Researcher: The target is thioredoxin from Oceanotoga, with the sequence MNLKYFISENCGVCHAMEPKIKKIAEELKINFEVFEISKNKEISGQLLIFTVPVLILFNDNLEIKRWVRNFSMIELKKYLIDYKSYFI

The starting binder is GYEIEVSFDPDDPNKVTIEGYDVDDPNQLKLPPMEFSGMSAEEIVEILEEHAEDYPEYVRRFIRAIIEAVRRKASQ

In silico complex, binder last:
């Protein structure tokens, strides 16, 4: 399982949420990668990143779910716990 | 053709989930569940319209189908 988090430098919401998502990923032992869209134009275009922030959950190379903009940390954590517990 | 589902959270109209695929070739065009939070249906449509021109025609057709589905669901 891995999380890919897409941001831009000028996105205050992105930067505010990043440490919270990182903490959840660390607690659940899920790999976490951050992608700045201006430095990662090819992957951002291929994944259809229309706005930021976007967080995507992958299982191997299969996209499972993505969250766009101002999503809830509580709901995110619940989803990740449920997914990890049933399908590992 | 396309199969597109749009769901609004019953407690939050600014929380929208979209998923879909190209019925004729689902491995080529598939959108796993995508949850927008803190965005109205109108805002989602505006962002999709703004970025549609960045893609090839076959992707633009898929994006337009998504926009139509969002508008249709929002009017219910």
């Amino acid at each position: 399982m891995n999380l890919k988090y897409f941001i831009s430098e000028n996105c205050g919401v992105c930067h505010a949420m990043e440490p919270k998502i990182k903490k959840i990923a660390e607690e659940l032992k899920i790999n976490f990668e951050v992608f700045e869209i201006s430095k990662n134009k090819e992957i951002s275009g291929q994944l259809l990143i229309f706005t930021v922030p976007v967080l995507i959950l992958f299982n191997d190379n299969l996209e499972i779910k993505r969250w766009v903009r101002n999503f809830s940390m509580i709901e995110l954590k619940k989803y990740l716990i449920d997914y990890k517990s049933y399908f590992i | 053709g396309y199969e597109i589902e749009v769901s609004f959270d019953p407690d939050d109209p600014n929380k929208v989930t979209i998923e879909g695929y190209d019925v004729d070739d689902p491995n080529q065009l598939k959108l796993p569940p995508m949850e927008f939070s803190g965005m109205s249906a109108e805002e989602i449509v505006e962002i999709l319209e703004e970025h549609a021109e960045d893609y090839p025609e076959y992707v633009r057709r898929f994006i337009r189908a998504i926009i139509e589905a969002v508008r249709r669901k929002a009017s219910q």

Modeller: Every structure and every change in binding discussed here is a computed prediction, and none is a measurement.

Researcher: The first design has P32A in a binder loop and E35Y in its fourth strand. Neither original residue has a known partner, as the starting binder cannot be reliably placed on the target. If these were the only differences, would predicted binding remain the same?

Modeller: No, it is predicted to decrease. This variant's placement is also uncertain, so contacts offer no explanation. The starting binder stays.

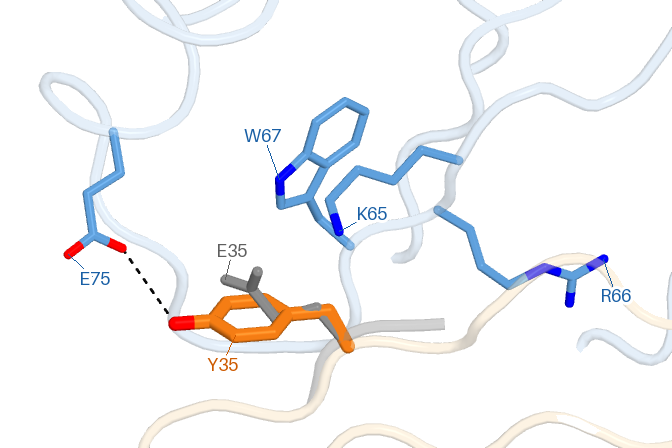
E35Y near target K65, R66, W67 and E75, with the old side chain gray, the new one orange and target residues blue. The close-ups each come from a single predicted structure, whose polar contacts are dashed; some don't hold up in repeat predictions, and the text doesn't count them.

Researcher: Next come H51Y in the binder's first helix and Y55V in a loop, again with no established partners. True or false: the binder is no longer expected to bind as well.

Modeller: False; predicted binding is about as good. There is still no dependable pose to interpret, and neither replacement is kept.

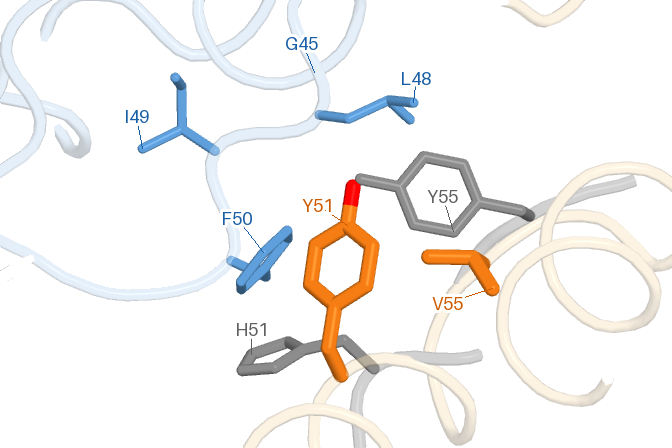
H51Y and Y55V with target G45, L48, I49 and F50.

Researcher: Does predicted binding get worse or better with E35Q and Y55F, which remove a charge and a hydroxyl from residues whose contacts are unknown?

Modeller: Most likely neither. The model remains unsure where the binder sits, so this says little about either group. The starting sequence stands.

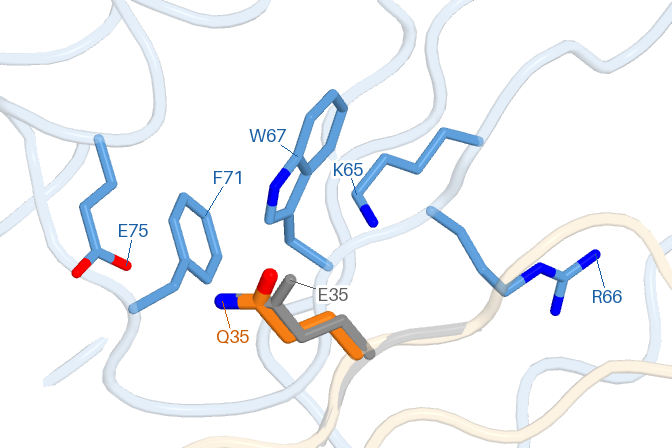
E35Q with target K65, R66, W67 and E75.

Researcher: Binder K15 and S37, in the second and fourth strands, have no assigned contacts either. Do K15R and S37T make the modelled association less stable?

Modeller: Yes, it is predicted to be less stable. Both replacements are conservative, but without a credible pose the cause is unclear. They are dropped.

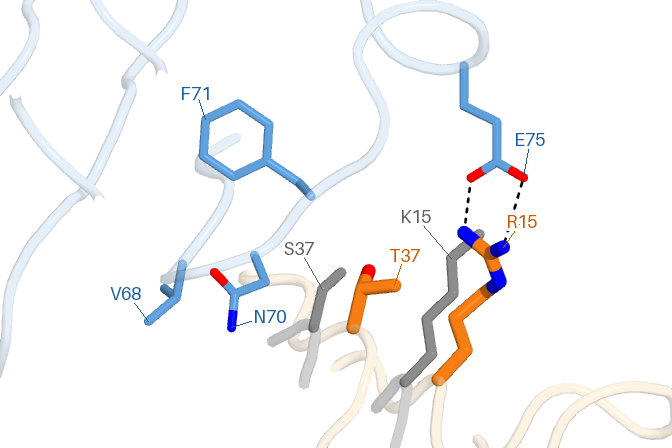
S37T and K15R with target V68, N70, F71 and E75.

Researcher: If P33E were made in the fourth strand and M39I in the loop after it, where partners are likewise unknown, would predicted binding suffer?

Modeller: No, it would improve greatly in the prediction, and a reliable pose appears. Binder E33 lies against target K65, forms a salt bridge with it, and hydrogen bonds backbone to backbone with target R66. Binder I39 rests on target R69. Proline has no backbone NH to donate, so removing it plausibly lets this strand pair with the target's, though the replacements' effects cannot be separated. This becomes the best design so far.

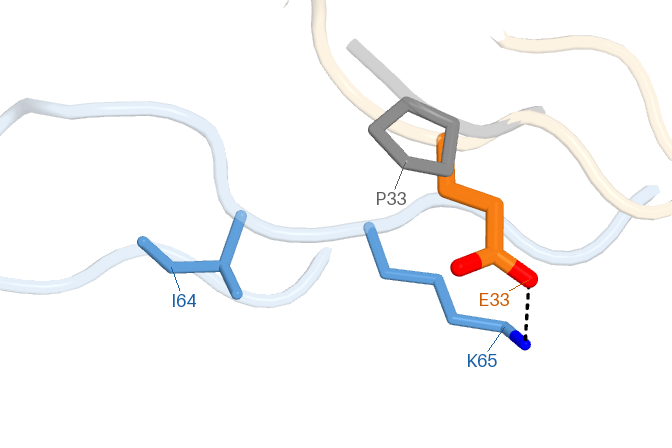
P33E with target I64 and K65.

Researcher: Binder F36 touches target V68, and I47, in the first helix, touches target F50 and T51. Explain briefly how F36L with I47E changes predicted binding.

Modeller: It erodes predicted binding severely, and the pose becomes uncertain. Putting a charge against the target's phenylalanine may be costly, but the smaller residue at binder position 36 could also contribute. Neither is kept.

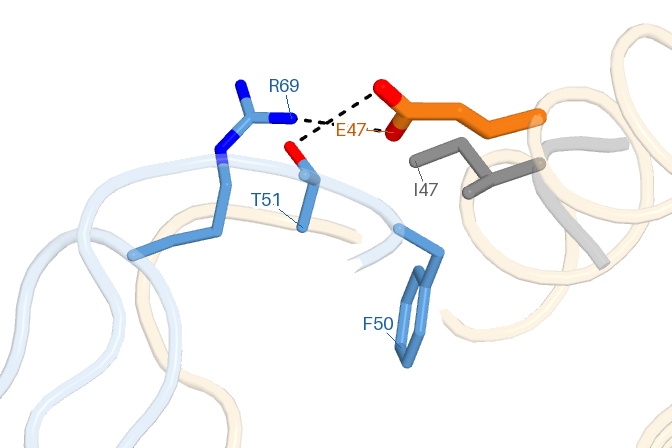
I47E with target F50, T51 and R69.

Researcher: Binder T17 and L31, in the second and third strands, make no lasting contact with the target. With only T17S and L31I added to the best design so far, would predicted binding remain the same?

Modeller: No, it is predicted to increase, although neither new residue touches the target steadily. Binder M34 gains contact with target V68, and binder H51 hydrogen bonds to the backbone of target F50. Meanwhile binder E35, Y55 and V59 lose contacts with target W67, G45 and L48 respectively. The binder may settle differently, but these exchanges do not clearly explain the gain. Both replacements are carried forward.

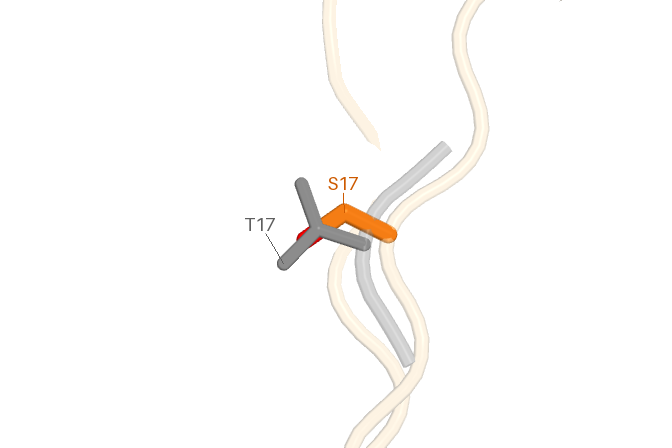
T17S, with no target residue close enough to be drawn.

Researcher: Binder P32 rests on target E63, while E33 has its salt bridge to target K65 and backbone bond to R66. True or false: with P32N and E33M, predicted binding is weaker.

Modeller: True, it is predicted to be far weaker. Binder N32 hydrogen bonds to the backbone of target E63 and I64. M33 keeps the packing and backbone bond but cannot form the salt bridge. Losing that charge, or proline's rigidity, probably outweighs the new bonding. The pair is discarded.

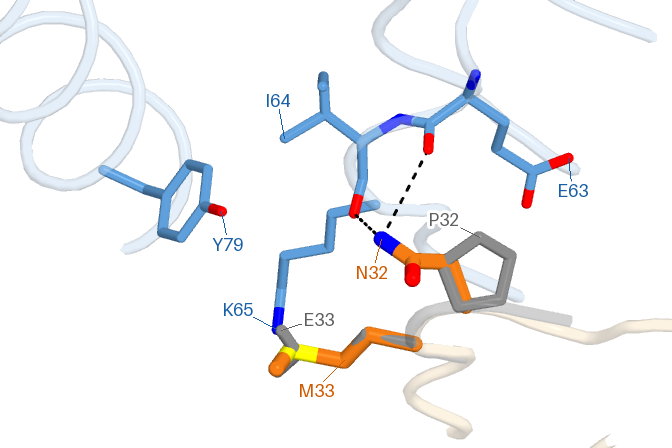
E33M and P32N with target E63, I64, K65 and Y79.

Researcher: Binder K30 only grazes target L62, and P32 sits against target E63. Is predicted binding worse or better with K30R and P32A?

Modeller: Worse, most likely. Neither new residue holds a contact. Binder M34 leaves target V68, binder H51 loses its hydrogen bond, and binder E35 shifts from target K65 toward W67, while binder V59 regains target L48. The proline may help position the adjoining strand, though K30R could share the blame. The best design so far is unchanged.

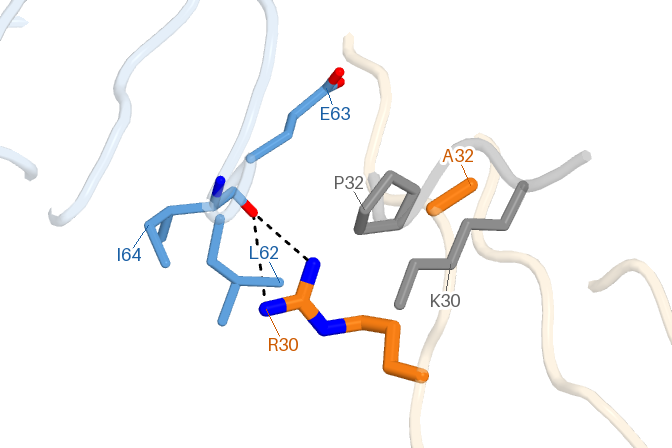
P32A and K30R with target L62, E63 and I64.

Researcher: Binder E35 forms a salt bridge with target K65 and backbone bonds with R66 and V68, but lies near the like-charged target E75. Binder S37 bonds to the backbone of target V68 and N70 and touches F71. Do E35Y and S37L make the modelled association less stable?

Modeller: Yes, far less stable in the prediction, with no trustworthy pose left. Tyrosine would remove the repulsion but also the salt bridge, and the added bulk at both positions may disturb strand pairing. Neither is retained.

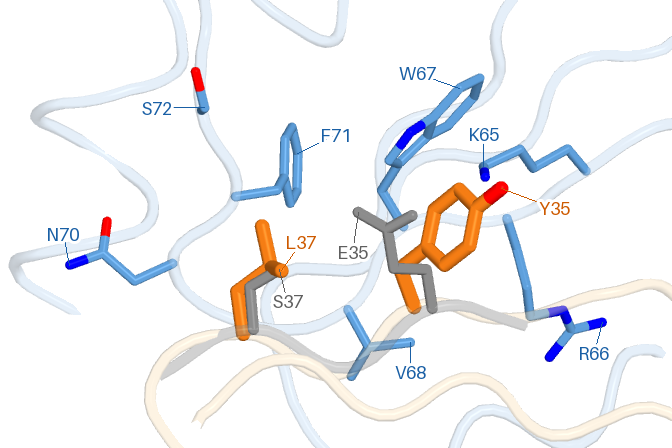
E35Y and S37L laid onto the earlier design's pose, with target K65, R66, W67, V68, N70 and F71.

Researcher: Binder K15 makes a salt bridge with target E75, as binder E33 does with target K65. If K15M and E33Q were made, would predicted binding suffer?

Modeller: Yes, it is predicted to suffer badly. The binder adopts a different pose, with its Q33 against target K41 and its M15 lacking a regular partner. Glutamine is nearly glutamate's shape, which suggests that charge helps locate the binder, but both salt bridges go at once. The design is set aside.

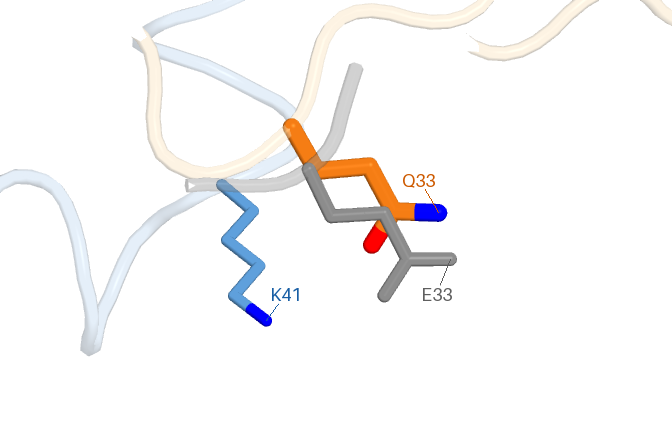
E33Q near target K41, with the old binder laid onto the new pose.

Researcher: Return to binder P32, on target E63, and E33, paired with target K65 and R66. How do P32L and E33I change predicted binding?

Modeller: They erode it sharply in the model. Binder L32 only brushes target E63, and I33 keeps the packing and backbone bond without the salt bridge. Binder M34 and E35 lose packing on target V68 and K65, although target W67 and L48 gain contacts. Hydrophobic bulk seems a poor substitute for this proline and acid, so they stay.

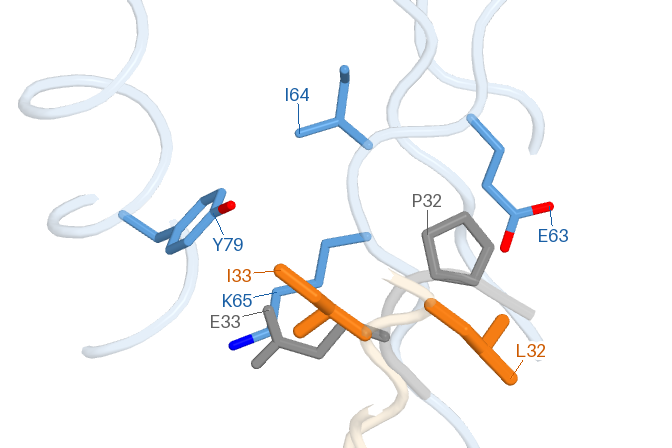
E33I and P32L with target E63, I64, K65 and Y79.

Researcher: Binder F36 lies on target V68, and I47 on target F50 and T51. If F36Y and I47E were the only differences from the best design so far, would predicted binding remain the same?

Modeller: No, it is predicted to decrease. Binder Y36 still touches target V68. Binder E47 gains a hydrogen bond to target T51 and a salt bridge with R69, but no longer covers F50. Binder Y55 trades packing on target L48 for a hydrogen bond to the backbone of I49. Both designs containing I47E fare worse, suggesting that polar bonds do not repay the lost hydrophobic contact. Neither replacement is adopted.

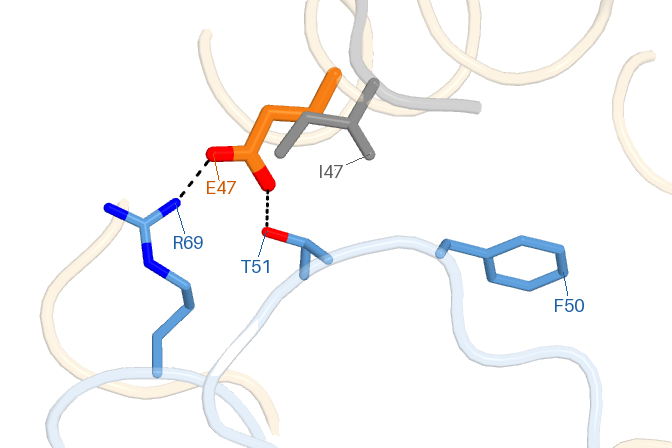
I47E with target F50, T51 and R69.

Researcher: Binder E35 and S37 pair with the target backbone from R66 to N70, and touch target K65 and F71 respectively. True or false: with E35D and S37W, predicted binding falls.

Modeller: True, it is predicted to fall a long way. Binder D35 keeps the salt bridge and backbone bonds and avoids target E75, but stops packing on K65. Binder W37 keeps its backbone bonds and spreads over target N70, F71, S72 and E75. Binder I31 reaches target L48, while binder I39 loses target R69. The contacts give no clear explanation; tryptophan may crowd the site, or aspartate may suit the strand poorly. Both are dropped.

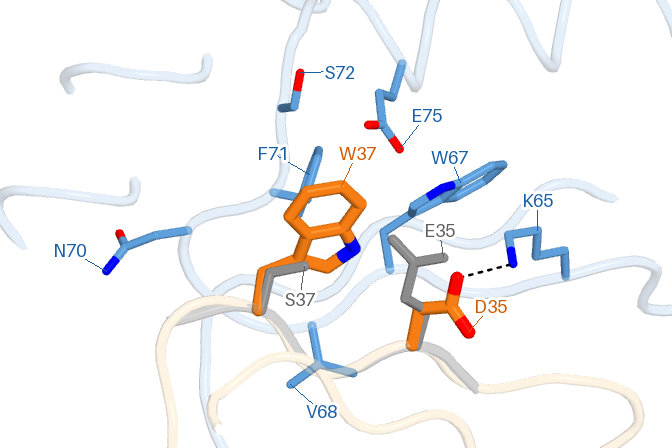
S37W and E35D with target K65, W67, N70, F71, S72 and E75.

Researcher: In the binder's first helix, I47 and L48 both touch target F50, and I47 also meets T51. Is predicted binding worse or better with I47V and L48K?

Modeller: Much worse, most likely, and the binder can no longer be placed with confidence. Shortening one side chain and charging the other probably spoils the hydrophobic seat for target F50, and lysine might also unsettle the binder's core. The earlier residues remain.

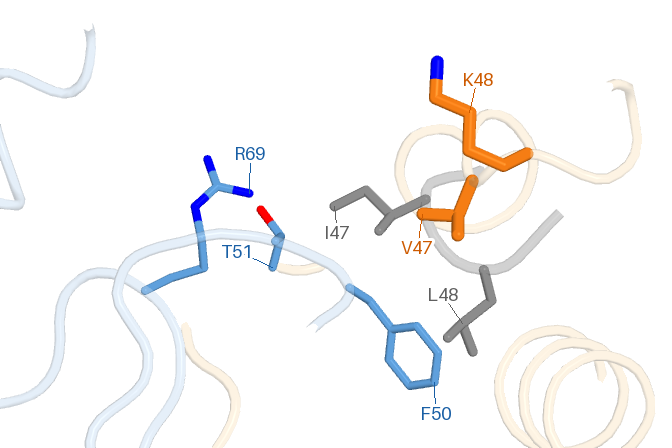
I47V and L48K laid onto the earlier design's pose, with target F50, T51 and R69.

Researcher: Binder E33 engages target K65 and the R66 backbone, and binder F36 touches target V68. Do E33D and F36L make the modelled association less stable?

Modeller: No, it is predicted to become more stable. Binder D33 and L36 preserve all those interactions, while binder I31 gains contact with target L48 and binder E35 with target W67. Smaller side chains of similar character may allow a closer fit, though neither can be credited alone. This also points to I47E as the likelier problem when it accompanies F36L. This is now the best design so far.

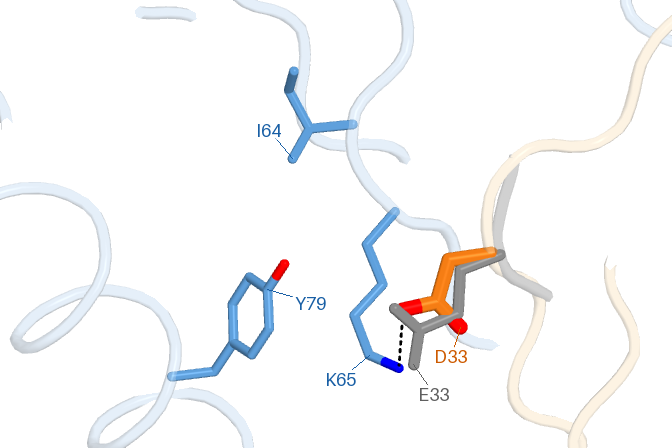
E33D with target I64, K65 and Y79.

Researcher: Binder I31 and Y55 both lie against target L48, and Y55 also touches target G45 and hydrogen bonds to its backbone. If I31M and Y55H were made, would predicted binding suffer?

Modeller: Yes, heavily, according to the prediction, and the pose becomes unreliable. Histidine is shorter and more polar than tyrosine, and methionine more flexible than isoleucine, so together they may cover target L48 poorly. Neither is carried forward.

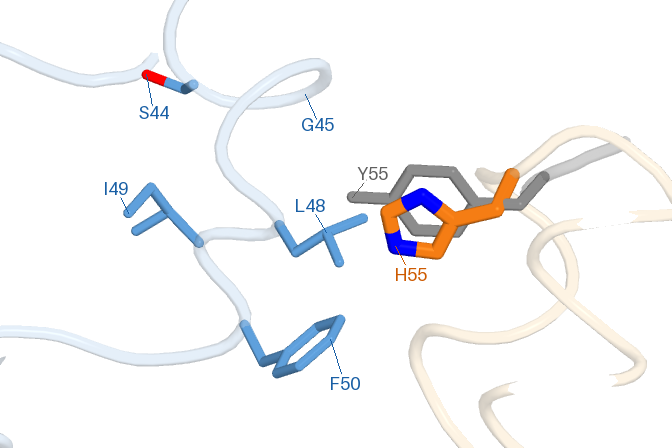
Y55H laid onto the earlier design's pose, with target S44, G45, L48, I49 and F50.

Researcher: Binder E35 touches target W67 and forms a salt bridge with K65, S37 touches target F71, and both pair with the target backbone. How do E35Y and S37E change predicted binding?

Modeller: They erode predicted binding. The backbone bonds survive, binder Y35 touches target W67, and binder E37 touches target N70 and F71. However, the salt bridge to target K65 from position 35 disappears, as does the one between binder K15 and target E75. Those losses probably account for the decline, and the design is not kept.

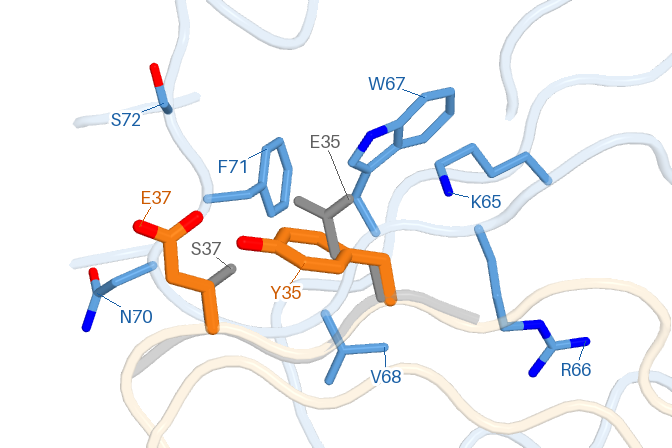
E35Y and S37E with target K65, R66, W67, V68, N70 and F71.

Researcher: Which design is best overall?

Modeller: The one carrying T17S, L31I, P33D, F36L and M39I. It has a confidently modelled interface and is predicted to bind far better than the start. Its sequence is GYEIEVSFDPDDPNKVSIEGYDVDDPNQLKIPDMELSGISAEEIVEILEEHAEDYPEYVRRFIRAIIEAVRRKASQ

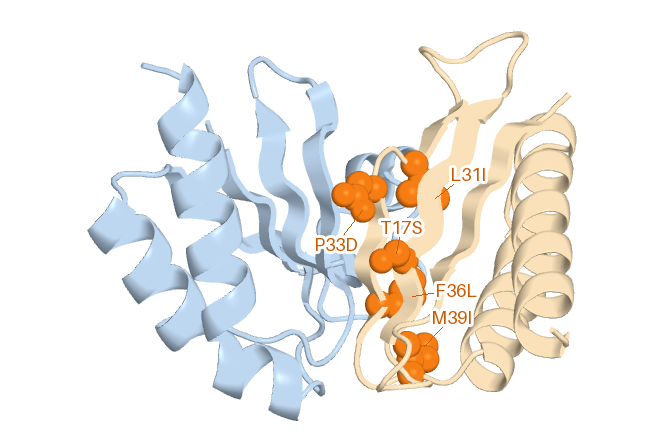
The final complex, with the target pale blue, the binder pale orange and side chains that differ from the start as orange spheres.

Researcher: What does this target want from a binder?

Modeller: The predictions favor a binder strand, positions 33 to 37, that pairs backbone to backbone with target R66, V68 and N70. They favor acids at binder 33 and 35 facing target K65, with aspartate or glutamate at 33 and glutamate at 35. Proline suits position 32, hydrophobic residues at 34 and 36 cover target V68, and a small serine suits 37. Around this strand, binder K15 pairs with target E75, while binder I39 and E43 meet target R69.

They also favor a largely hydrophobic patch, with binder I47, L48 and H51 around target F50, and binder I31, Y55 and F62 on target L48. They disfavor proline or neutral residues at binder 33, larger side chains at 37, and charges at 47 or 48, even where new contacts form. Since every design changes two residues together, each single-position preference remains an inference.